The target is a phosphopantetheine-binding protein from Actinomycetes, possibly one domain of a longer sequence.

Target sequence: MSDRITEESFVAAFSAALEEVTEEPLPPGFTLDSKFIDLDLDSMSRLEVITCLEDRLQQVIGDRMLGQSFTPRDLLDALNERSSGEKD

Starting binder, a nanobody (VHH), with both chains numbered sequentially: QVQLQESGGGLVQAGGSLRLSCAGSGRILRYLFLAWFRQAPGKEREFVSSIIRYFNITVYRDSVKGRFTIARDNAANAVYLQMNSLKPEDTAVYYCAAMRIRKNLVYWGQGTQVTVSS

Here is the predicted structure of the unmutated complex.
């Protein structure tokens, strides 16, 4: 049995992480397919959101996974692909 | 709220080494940006070094480059400052900081005294 992260739980965690860092809600119209660069945040603030997201999901988002992810969906898919196919 | 506590300060002769540690009472994993600052008597608090969670990005004040090394250990919930080749001008109270960049909030530790005798 795999522990898949649902879109709903991911969006909740991402929104909570964003609000924790910025005290602002998810922008209207921002979706899982929107690019991280399109958040009105500098690069360090975007990384700060990712650090909070990692903690809330209780997952490891490493440098490689983050560097290959341009949207929240890229992260979601990468996390779920790792869970289903990753072995020690 | 994170509570930071420094340790490892003391008196050392010039050329010597010290390792400072900063531990958090809360989870420092939520803070992308961890840093060391210092304040000498009669001077303003000044940046020494910083480290961020991703991509091994570290920054150093020019006067400490090559002598000081910052490291973050998320499993130990700690950040360290290895100080080598210490000079009398490094004498200061050293502070650990965790930062929320967007809100411009800084959580400071209590400070640890470093004294370098000639």

Structures and outcomes alike are computed, not measured: each effect comes from comparing the scores that a structure prediction model gives to the interfaces.

## Trial 1: Arg53Leu

The Arg53Leu variant's predicted engagement with the target likely fades, and by a large margin, so the starting design remains the reference. Arg53 sits in CDR2, the second of the binder's three variable loops, and forms a salt bridge with the target's Glu54. Leucine has no charge to offer that glutamate, which probably contributes to the loss. The model finds no reliable placement for the variant, so leucine's own contacts cannot be read.

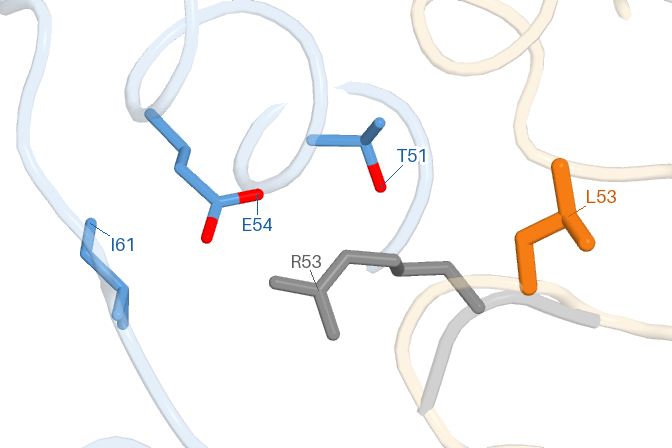
Close-up of Arg53Leu laid onto the earlier design's pose, with the old side chain in gray, the new one in orange and target residues Thr51, Glu54 and Ile61 in blue. Dashes in these pictures mark polar contacts in a single prediction; the text goes by what most predictions agree on, which may be fewer bonds.

## Trial 2: Tyr54Trp

Variant Tyr54Trp on the binder; predicted affinity is increased relative to the reference, and the mutation is carried forward. In CDR2, Tyr54 packs against the target's Ile50 and Leu66, and its side chain hydrogen-bonds to the backbone of Ile61. Trp54 keeps both packing partners and adds Leu47, Glu54, Ile61 and Gly62, along with a hydrogen bond to Thr51 in place of the one to Ile61. The larger aromatic surface likely suits this mostly nonpolar patch.

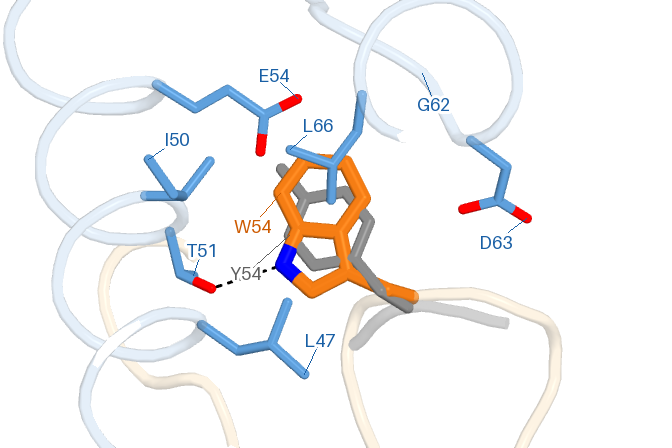
Close-up of Tyr54Trp with target residues including Leu47, Ile50, Thr51, Glu54 and Leu66.

## Trial 3: Tyr31His

If Tyr31His is introduced into the binder, predicted binding to the target will weaken greatly; the reference is unchanged. Tyr31, in CDR1, makes only slight contact with the target's Thr51. With histidine there, the predicted complex is too uncertain to interpret. So small a contact does not explain so large a loss.

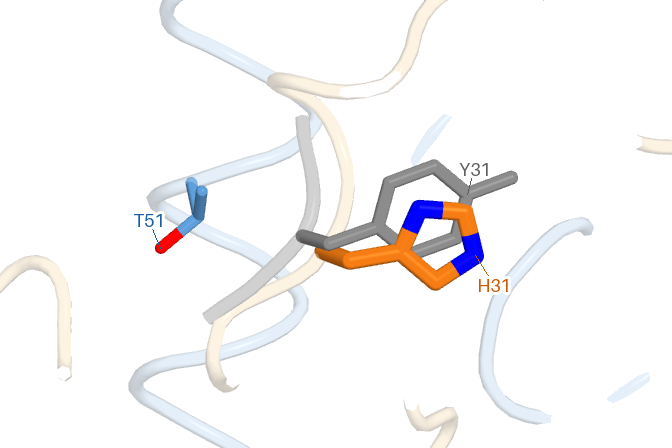
Close-up of Tyr31His with target residue Thr51.

## Trial 4: Ile52Leu, Arg53Tyr and Arg100Gln

It is the Ile52Leu, Arg53Tyr, Arg100Gln variant whose binding to the target is assessed here, and that binding is predicted to be far weaker than that of the reference, which stays in place. In CDR2, Ile52 lightly touches the target's Met44, while Arg53 packs on Thr51 and forms a salt bridge with Glu54. In CDR3, Arg100 pairs with Glu20. Tyrosine and glutamine are both uncharged, so two salt bridges are probably given up at once. No dependable pose emerges, and the three mutations cannot be judged separately.

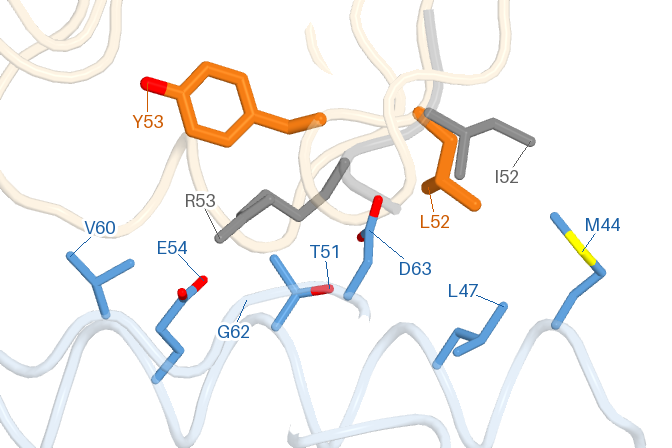
Close-up of Arg53Tyr and Ile52Leu laid onto the earlier design's pose, with target residues including Met44, Thr51, Glu54 and Asp63.

## Trial 5: Tyr31Val, Leu32Trp and Phe55Ile

Tyr31Val, Leu32Trp and Phe55Ile / the target: predicted to be strongly unfavorable, and the reference stands. Tyr31 has its slight contact with Thr51. Leu32, also in CDR1, packs on the target's Met44, Leu47 and Glu48. Phe55, in CDR2, packs on Asp63 and Leu66, and its backbone hydrogen-bonds to Asp63. Replacing phenylalanine with isoleucine removes an aromatic ring from that contact, which may hurt, but the combination does not show which mutation matters most. The variant's own contacts remain unresolved.

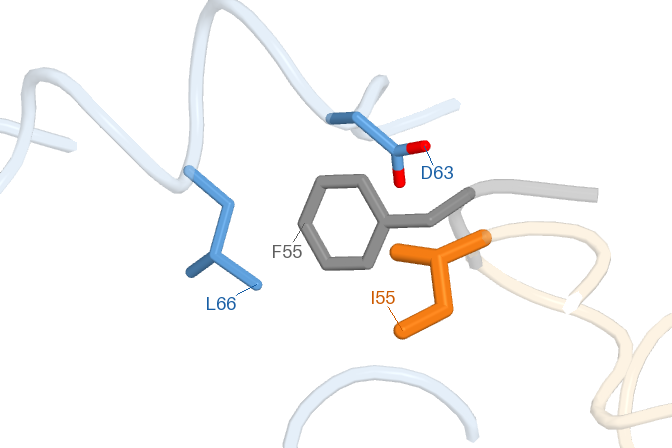
Close-up of Phe55Ile with target residues Asp63 and Leu66.

## Trial 6: Tyr31Arg, Phe55Leu and Arg100Ser

The Tyr31Arg, Phe55Leu, Arg100Ser variant's predicted engagement with the target likely fades severely, leaving the reference as it was. Before the change, Tyr31 only grazes Thr51, Phe55 packs on Asp63 and Leu66, and Arg100 forms its salt bridge with Glu20. Serine is short and uncharged, so it cannot replace that charge pairing, a plausible part of the loss. The model does not settle on a trustworthy arrangement, and the three effects stay entangled.

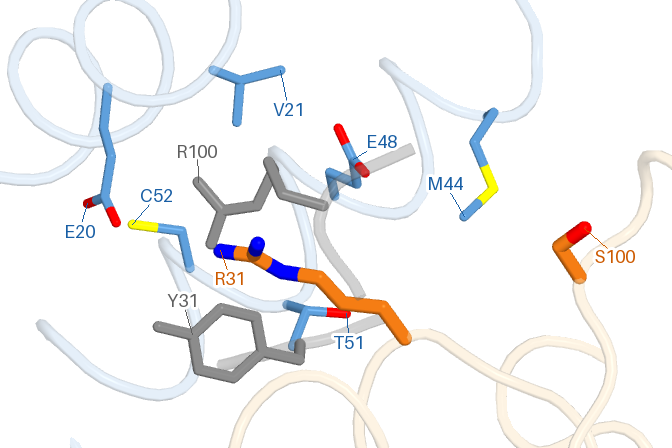
Close-up of Tyr31Arg and Arg100Ser with target residues including Glu20, Val21, Glu48 and Thr51.

## Trial 7: Arg30His and Trp54Met

Variant Arg30His, Trp54Met on the binder; predicted affinity is greatly decreased relative to the reference, which is retained. Arg30, in CDR1, forms salt bridges with the target's Glu20 and Asp55, although the target's Arg56, of like charge, lies close by. Trp54 holds the broad contact described in Trial 2. Methionine is nonpolar but lacks the aromatic ring, and histidine is a weaker carrier of positive charge; either could contribute. The new contacts cannot be read with any confidence.

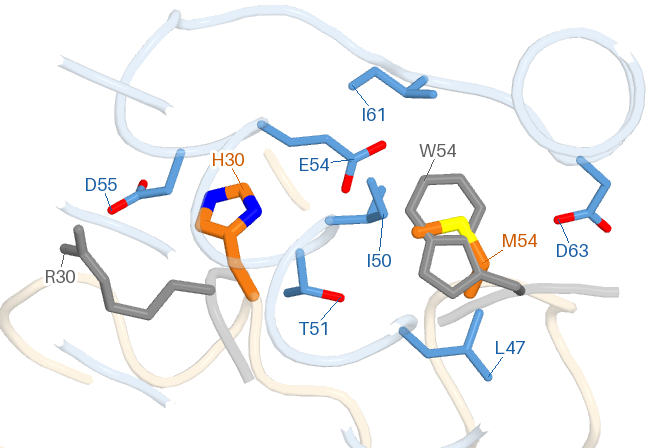
Close-up of Trp54Met and Arg30His with target residues including Leu47, Ile50, Glu54 and Asp55.

## Trial 8: Trp54Thr

If Trp54Thr is introduced into the binder, predicted binding to the target will weaken by a large margin; the reference does not change. Here position 54 is altered alone. Tryptophan covers Leu47, Ile50, Glu54, Ile61, Gly62 and Leu66 and hydrogen-bonds to Thr51. Threonine is much smaller and probably cannot cover the same surface, and the model offers no firm pose for it.

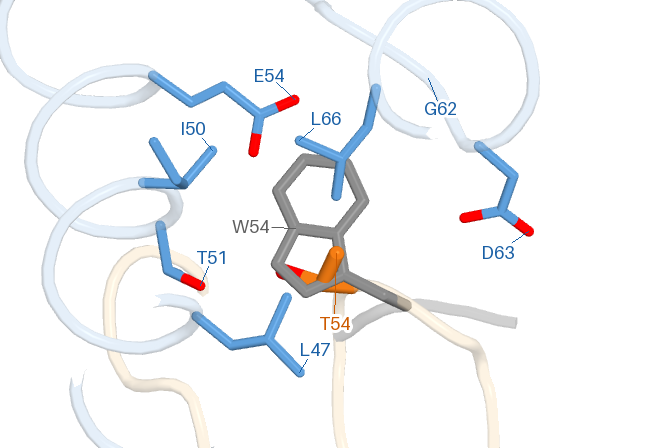
Close-up of Trp54Thr laid onto the earlier design's pose, with target residues including Leu47, Ile50, Thr51 and Leu66.

## Trial 9: Leu32Glu

It is the Leu32Glu variant whose binding to the target is assessed here, and that binding is predicted to be far weaker than that of the reference, which is kept. Leu32 packs on the target's Met44, Leu47 and Glu48. Glutamate places a negative charge where a nonpolar side chain had met two nonpolar residues and an acidic one, so both lost packing and repulsion from Glu48 are likely. The resulting complex is not confidently modelled.

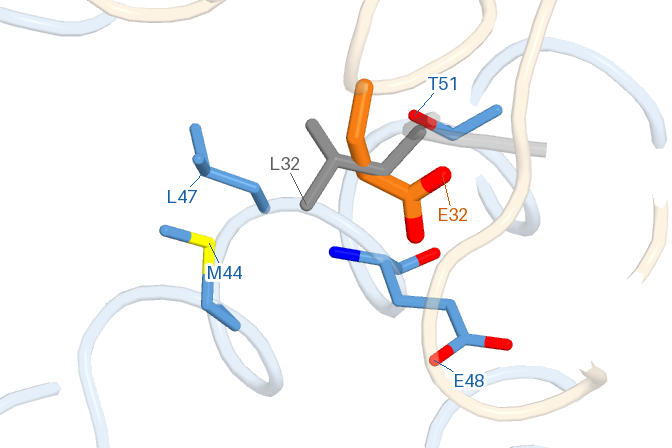
Close-up of Leu32Glu with target residues Met44, Leu47, Glu48 and Thr51.

## Trial 10: Tyr31Asn

Tyr31Asn / the target: predicted to be strongly unfavorable, with no change of reference. Tyr31 again has only its faint contact with Thr51 to lose, and asparagine yields no readable interface. As with histidine in Trial 3, the contacts leave the size of the effect unexplained.

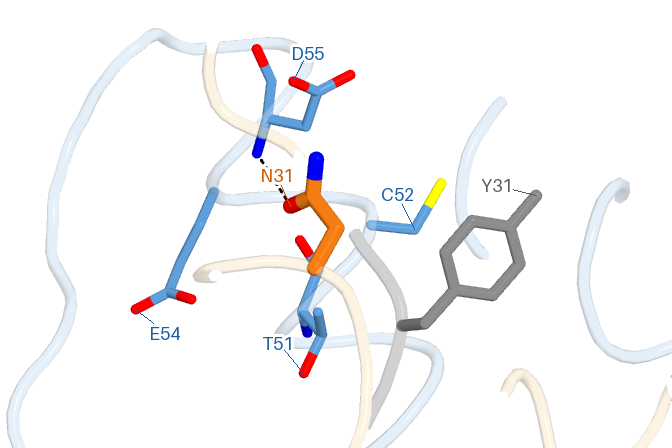
Close-up of Tyr31Asn with target residues Thr51, Cys52, Glu54 and Asp55.

## Trial 11: Arg100Lys and Lys103Arg

The Arg100Lys, Lys103Arg variant's predicted engagement with the target likely intensifies, and this pair joins the reference. Both positions lie in CDR3. Arg100 has a salt bridge with Glu20; Lys100 only brushes Glu20 and Glu48. Lys103 packs on Glu23 and forms a salt bridge with it; Arg103 keeps both interactions and also packs on Val21. The extra contact at position 103 may outweigh the loosening at position 100, but the two mutations are not tested apart.

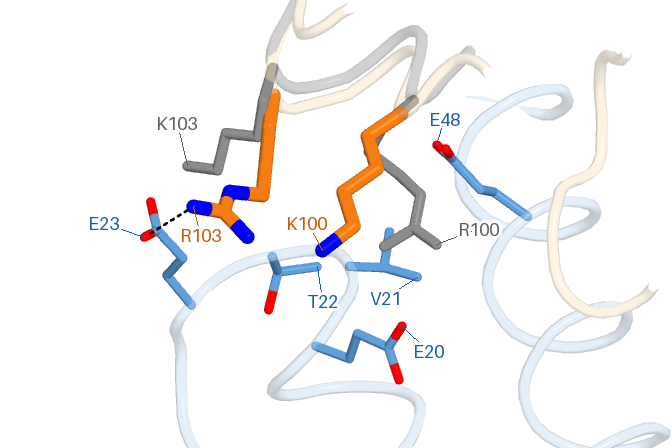
Close-up of Lys103Arg and Arg100Lys with target residues including Glu20, Val21, Glu23 and Glu48.

## Trial 12: Trp54Lys

Variant Trp54Lys on the binder; predicted affinity is greatly decreased relative to the reference, which holds. Tryptophan's wide contact, from Leu47 to Leu66, is again what is at stake. Lysine is long and charged but not aromatic, and it is probably a poor match for the nonpolar residues here, even with Glu54 nearby. Its actual contacts are too uncertain to describe.

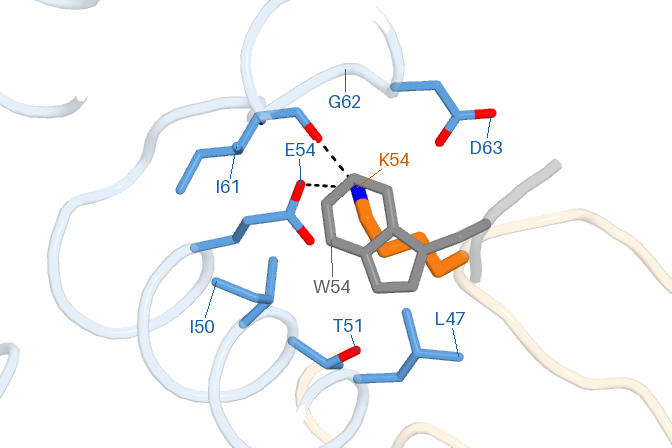
Close-up of Trp54Lys with target residues including Leu47, Ile50, Glu54 and Ile61.

## Trial 13: Trp54Asn and Arg102Tyr

If Trp54Asn and Arg102Tyr are introduced into the binder, predicted binding to the target will weaken greatly; the reference stays put. Trp54 has the same contacts as before. Arg102, in CDR3, packs on the target's Val21, and its backbone hydrogen-bonds to Glu48. Asparagine is small and polar, so lost aromatic packing at position 54 is a likely contributor. The pair does not reveal what tyrosine does at position 102, and no clear pose helps.

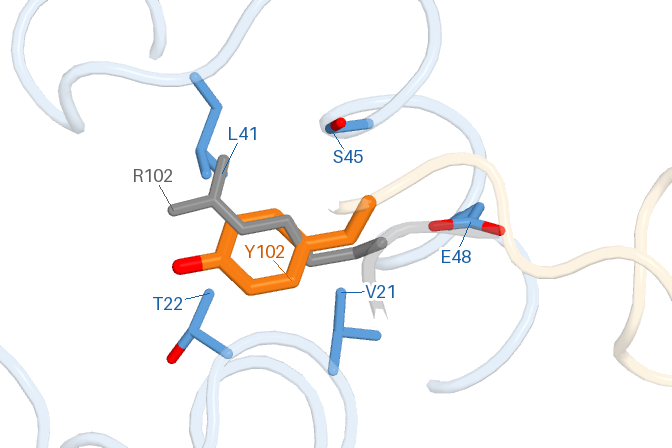
Close-up of Arg102Tyr with target residues Val21, Thr22, Leu41, Ser45 and Glu48.

## Trial 14: Arg30Thr

It is the Arg30Thr variant whose binding to the target is assessed here, and that binding is predicted to be weaker than that of the reference, which is not replaced. Arg30 forms salt bridges with Glu20 and Asp55 and packs on Cys52 and Asp55. Thr30 keeps only the packing on Asp55. Losing the positive charge probably costs more than is gained by removing it from the neighborhood of the target's Arg56.

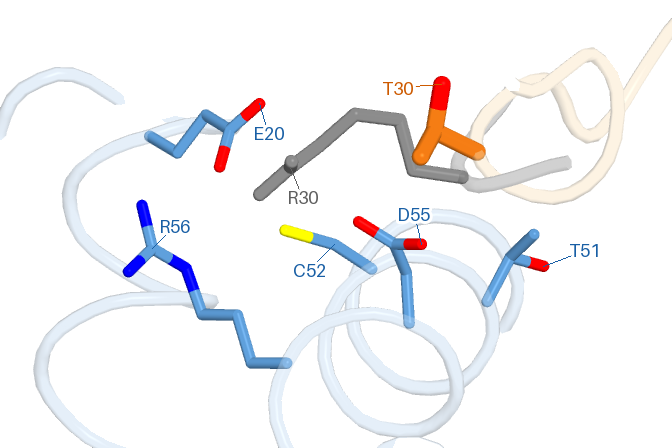
Close-up of Arg30Thr with target residues including Glu20, Cys52, Asp55 and Arg56.

## Trial 15: Asn56Gly

Asn56Gly / the target: predicted to be favorable, and glycine is carried forward. Asn56, in CDR2, makes slight contact with the target's Asp63, and Gly56 does the same. The contacts therefore do not explain the gain.

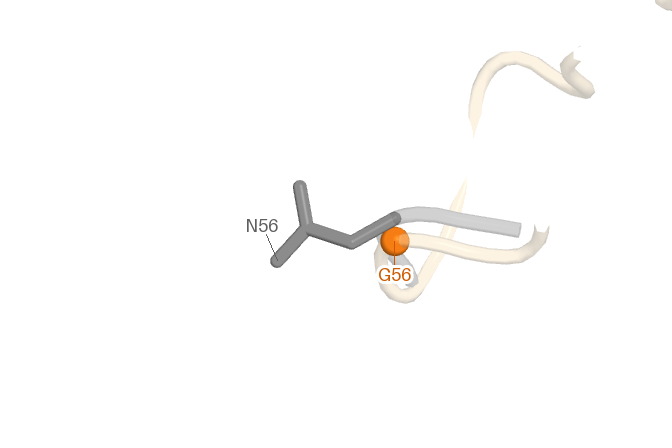
Close-up of Asn56Gly, where no target residue is close enough to be drawn.

## Trial 16: Phe55Leu

The Phe55Leu variant's predicted engagement with the target likely fades by a large margin, and the reference persists. This isolates a mutation seen in Trial 6. Phe55 packs on Asp63 and Leu66 while its backbone hydrogen-bonds to Asp63. Leucine is nonpolar too, so the result hints that the aromatic ring itself matters, though the variant's pose is too doubtful to confirm it.

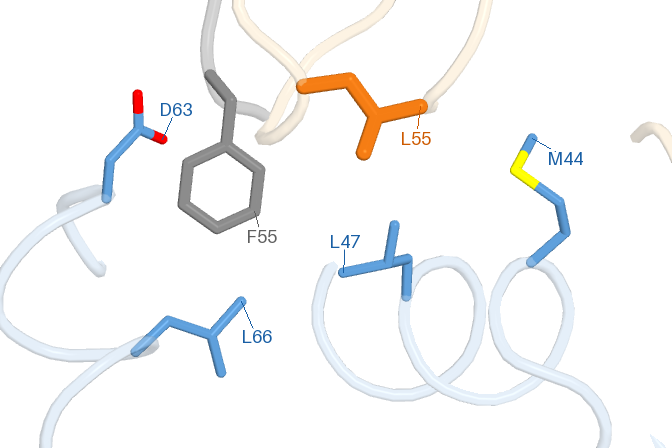
Close-up of Phe55Leu with target residues Met44, Leu47, Asp63 and Leu66.

## Trial 17: Phe33Val, Ile52Val and Arg102Tyr

Variant Phe33Val, Ile52Val, Arg102Tyr on the binder; predicted affinity is increased relative to the reference, and all three mutations are adopted. Phe33, in CDR1, and Ile52 have no steady target contact beforehand; afterwards Val33 lightly touches Met44 and Val52 still has none. Arg102 packs on Val21 and Thr22, with its backbone hydrogen-bonded to Glu48. Tyr102 keeps all of this and adds Leu41 and Ser45. Its aromatic side chain may suit this mixed surface better, though the gain belongs to the three mutations together.

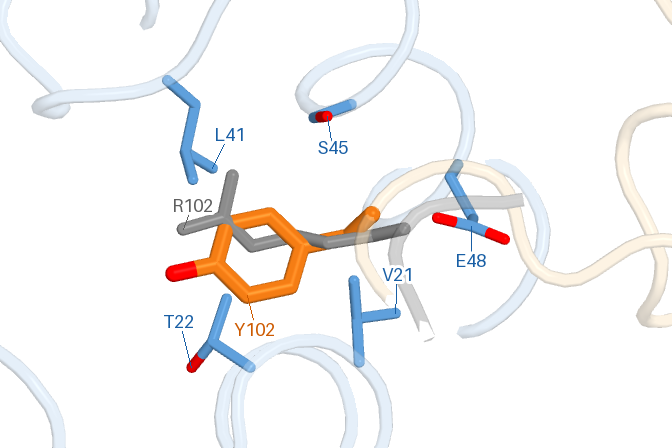
Close-up of Arg102Tyr with target residues Val21, Thr22, Leu41, Ser45 and Glu48.

## Trial 18: Phe55Gly

If Phe55Gly is introduced into the binder, predicted binding to the target will weaken; the reference is unaltered. Gly55 retains the backbone hydrogen bond to Asp63 but loses the packing on Asp63 and Leu66. That backbone link is evidently not enough in the model, and the missing side chain is the likely reason. The contacts do not explain why leucine fares worse still against its own reference.

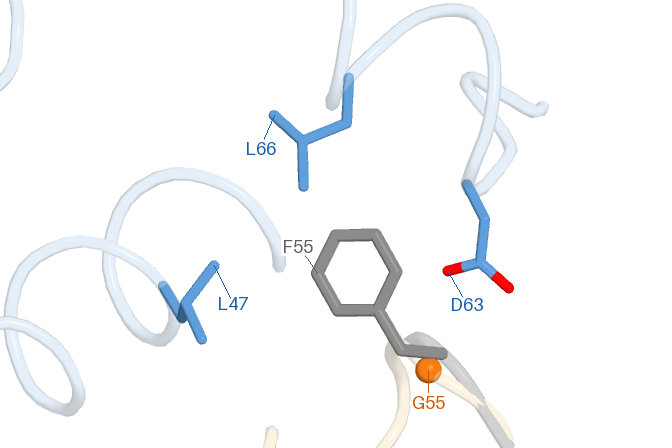
Close-up of Phe55Gly with target residues Leu47, Asp63 and Leu66.

## Trial 19: Val52Ile, Trp54Tyr and Tyr102Arg

It is the Val52Ile, Trp54Tyr, Tyr102Arg variant whose binding to the target is assessed here, and that binding is predicted to be weaker than that of the reference, which is kept. All three mutations restore starting residues. Ile52 gains packing on Met44. Tyr54 packs on Ile50, Thr51 and Leu66 and hydrogen-bonds to Glu54, but gives up Leu47, Ile61 and Gly62. Arg102 keeps Val21 and the backbone hydrogen bond to Glu48, but loses Thr22, Leu41 and Ser45. Elsewhere, Lys100 gains a salt bridge with Glu20 and Arg53 loses its packing on Thr51. The reduced aromatic contact at positions 54 and 102 probably outweighs the gains, with the shares unresolved.

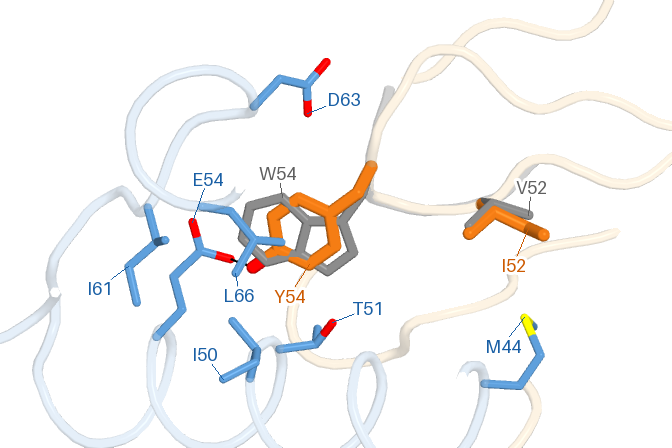
Close-up of Trp54Tyr and Val52Ile with target residues including Met44, Ile50, Glu54 and Leu66.

## Resulting design

The overall best is the design adopted in Trial 17, predicted to bind far better than the starting one. It carries Phe33Val, Ile52Val, Tyr54Trp, Asn56Gly, Arg100Lys, Arg102Tyr and Lys103Arg.

Final binder sequence: QVQLQESGGGLVQAGGSLRLSCAGSGRILRYLVLAWFRQAPGKEREFVSSIVRWFGITVYRDSVKGRFTIARDNAANAVYLQMNSLKPEDTAVYYCAAMKIYRNLVYWGQGTQVTVSS

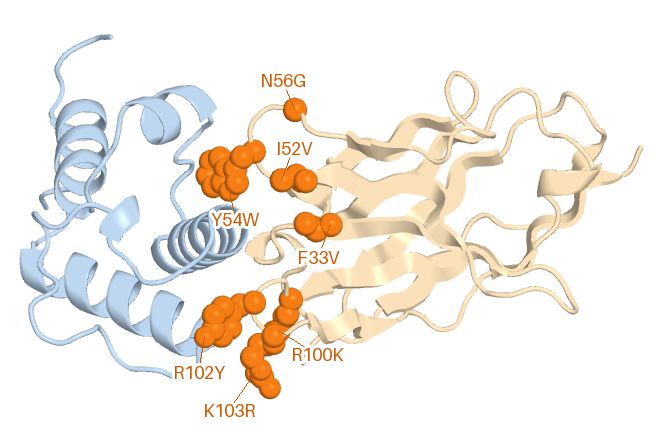
The whole final complex, with the target in pale blue, the binder in pale orange and the side chains that differ from the start as orange spheres.

## What this target wants from a binder

The predictions favor a large aromatic side chain at position 54, facing the target's Leu47, Ile50, Ile61 and Leu66. Tryptophan beats tyrosine when tested alone; threonine and lysine, also tested alone, are strongly disfavored. Position 55 favors phenylalanine against Asp63 and Leu66, since both leucine and glycine weaken predicted binding. Position 32 favors a nonpolar residue against Met44 and Leu47. Glutamate should be avoided there, while tryptophan is untested on its own.

Around this core, the target's acidic residues favor positive charge. Arg53 faces Glu54, and Arg30 faces Glu20 and Asp55; uncharged replacements tested alone weaken both. Arg27, never varied, also pairs with Asp55 in the final model. Arginine at position 103 suits Glu23, and lysine is tolerated at position 100, but those two mutations are known only as a pair. Tyrosine at position 102 probably helps by reaching Leu41 and Ser45, although no trial isolates it.

Two lessons rest on outcomes rather than contacts. Tyr31 is best left alone, because histidine and asparagine each cause large predicted losses despite its faint contact. Glycine at position 56 is favored, for reasons the contacts do not show.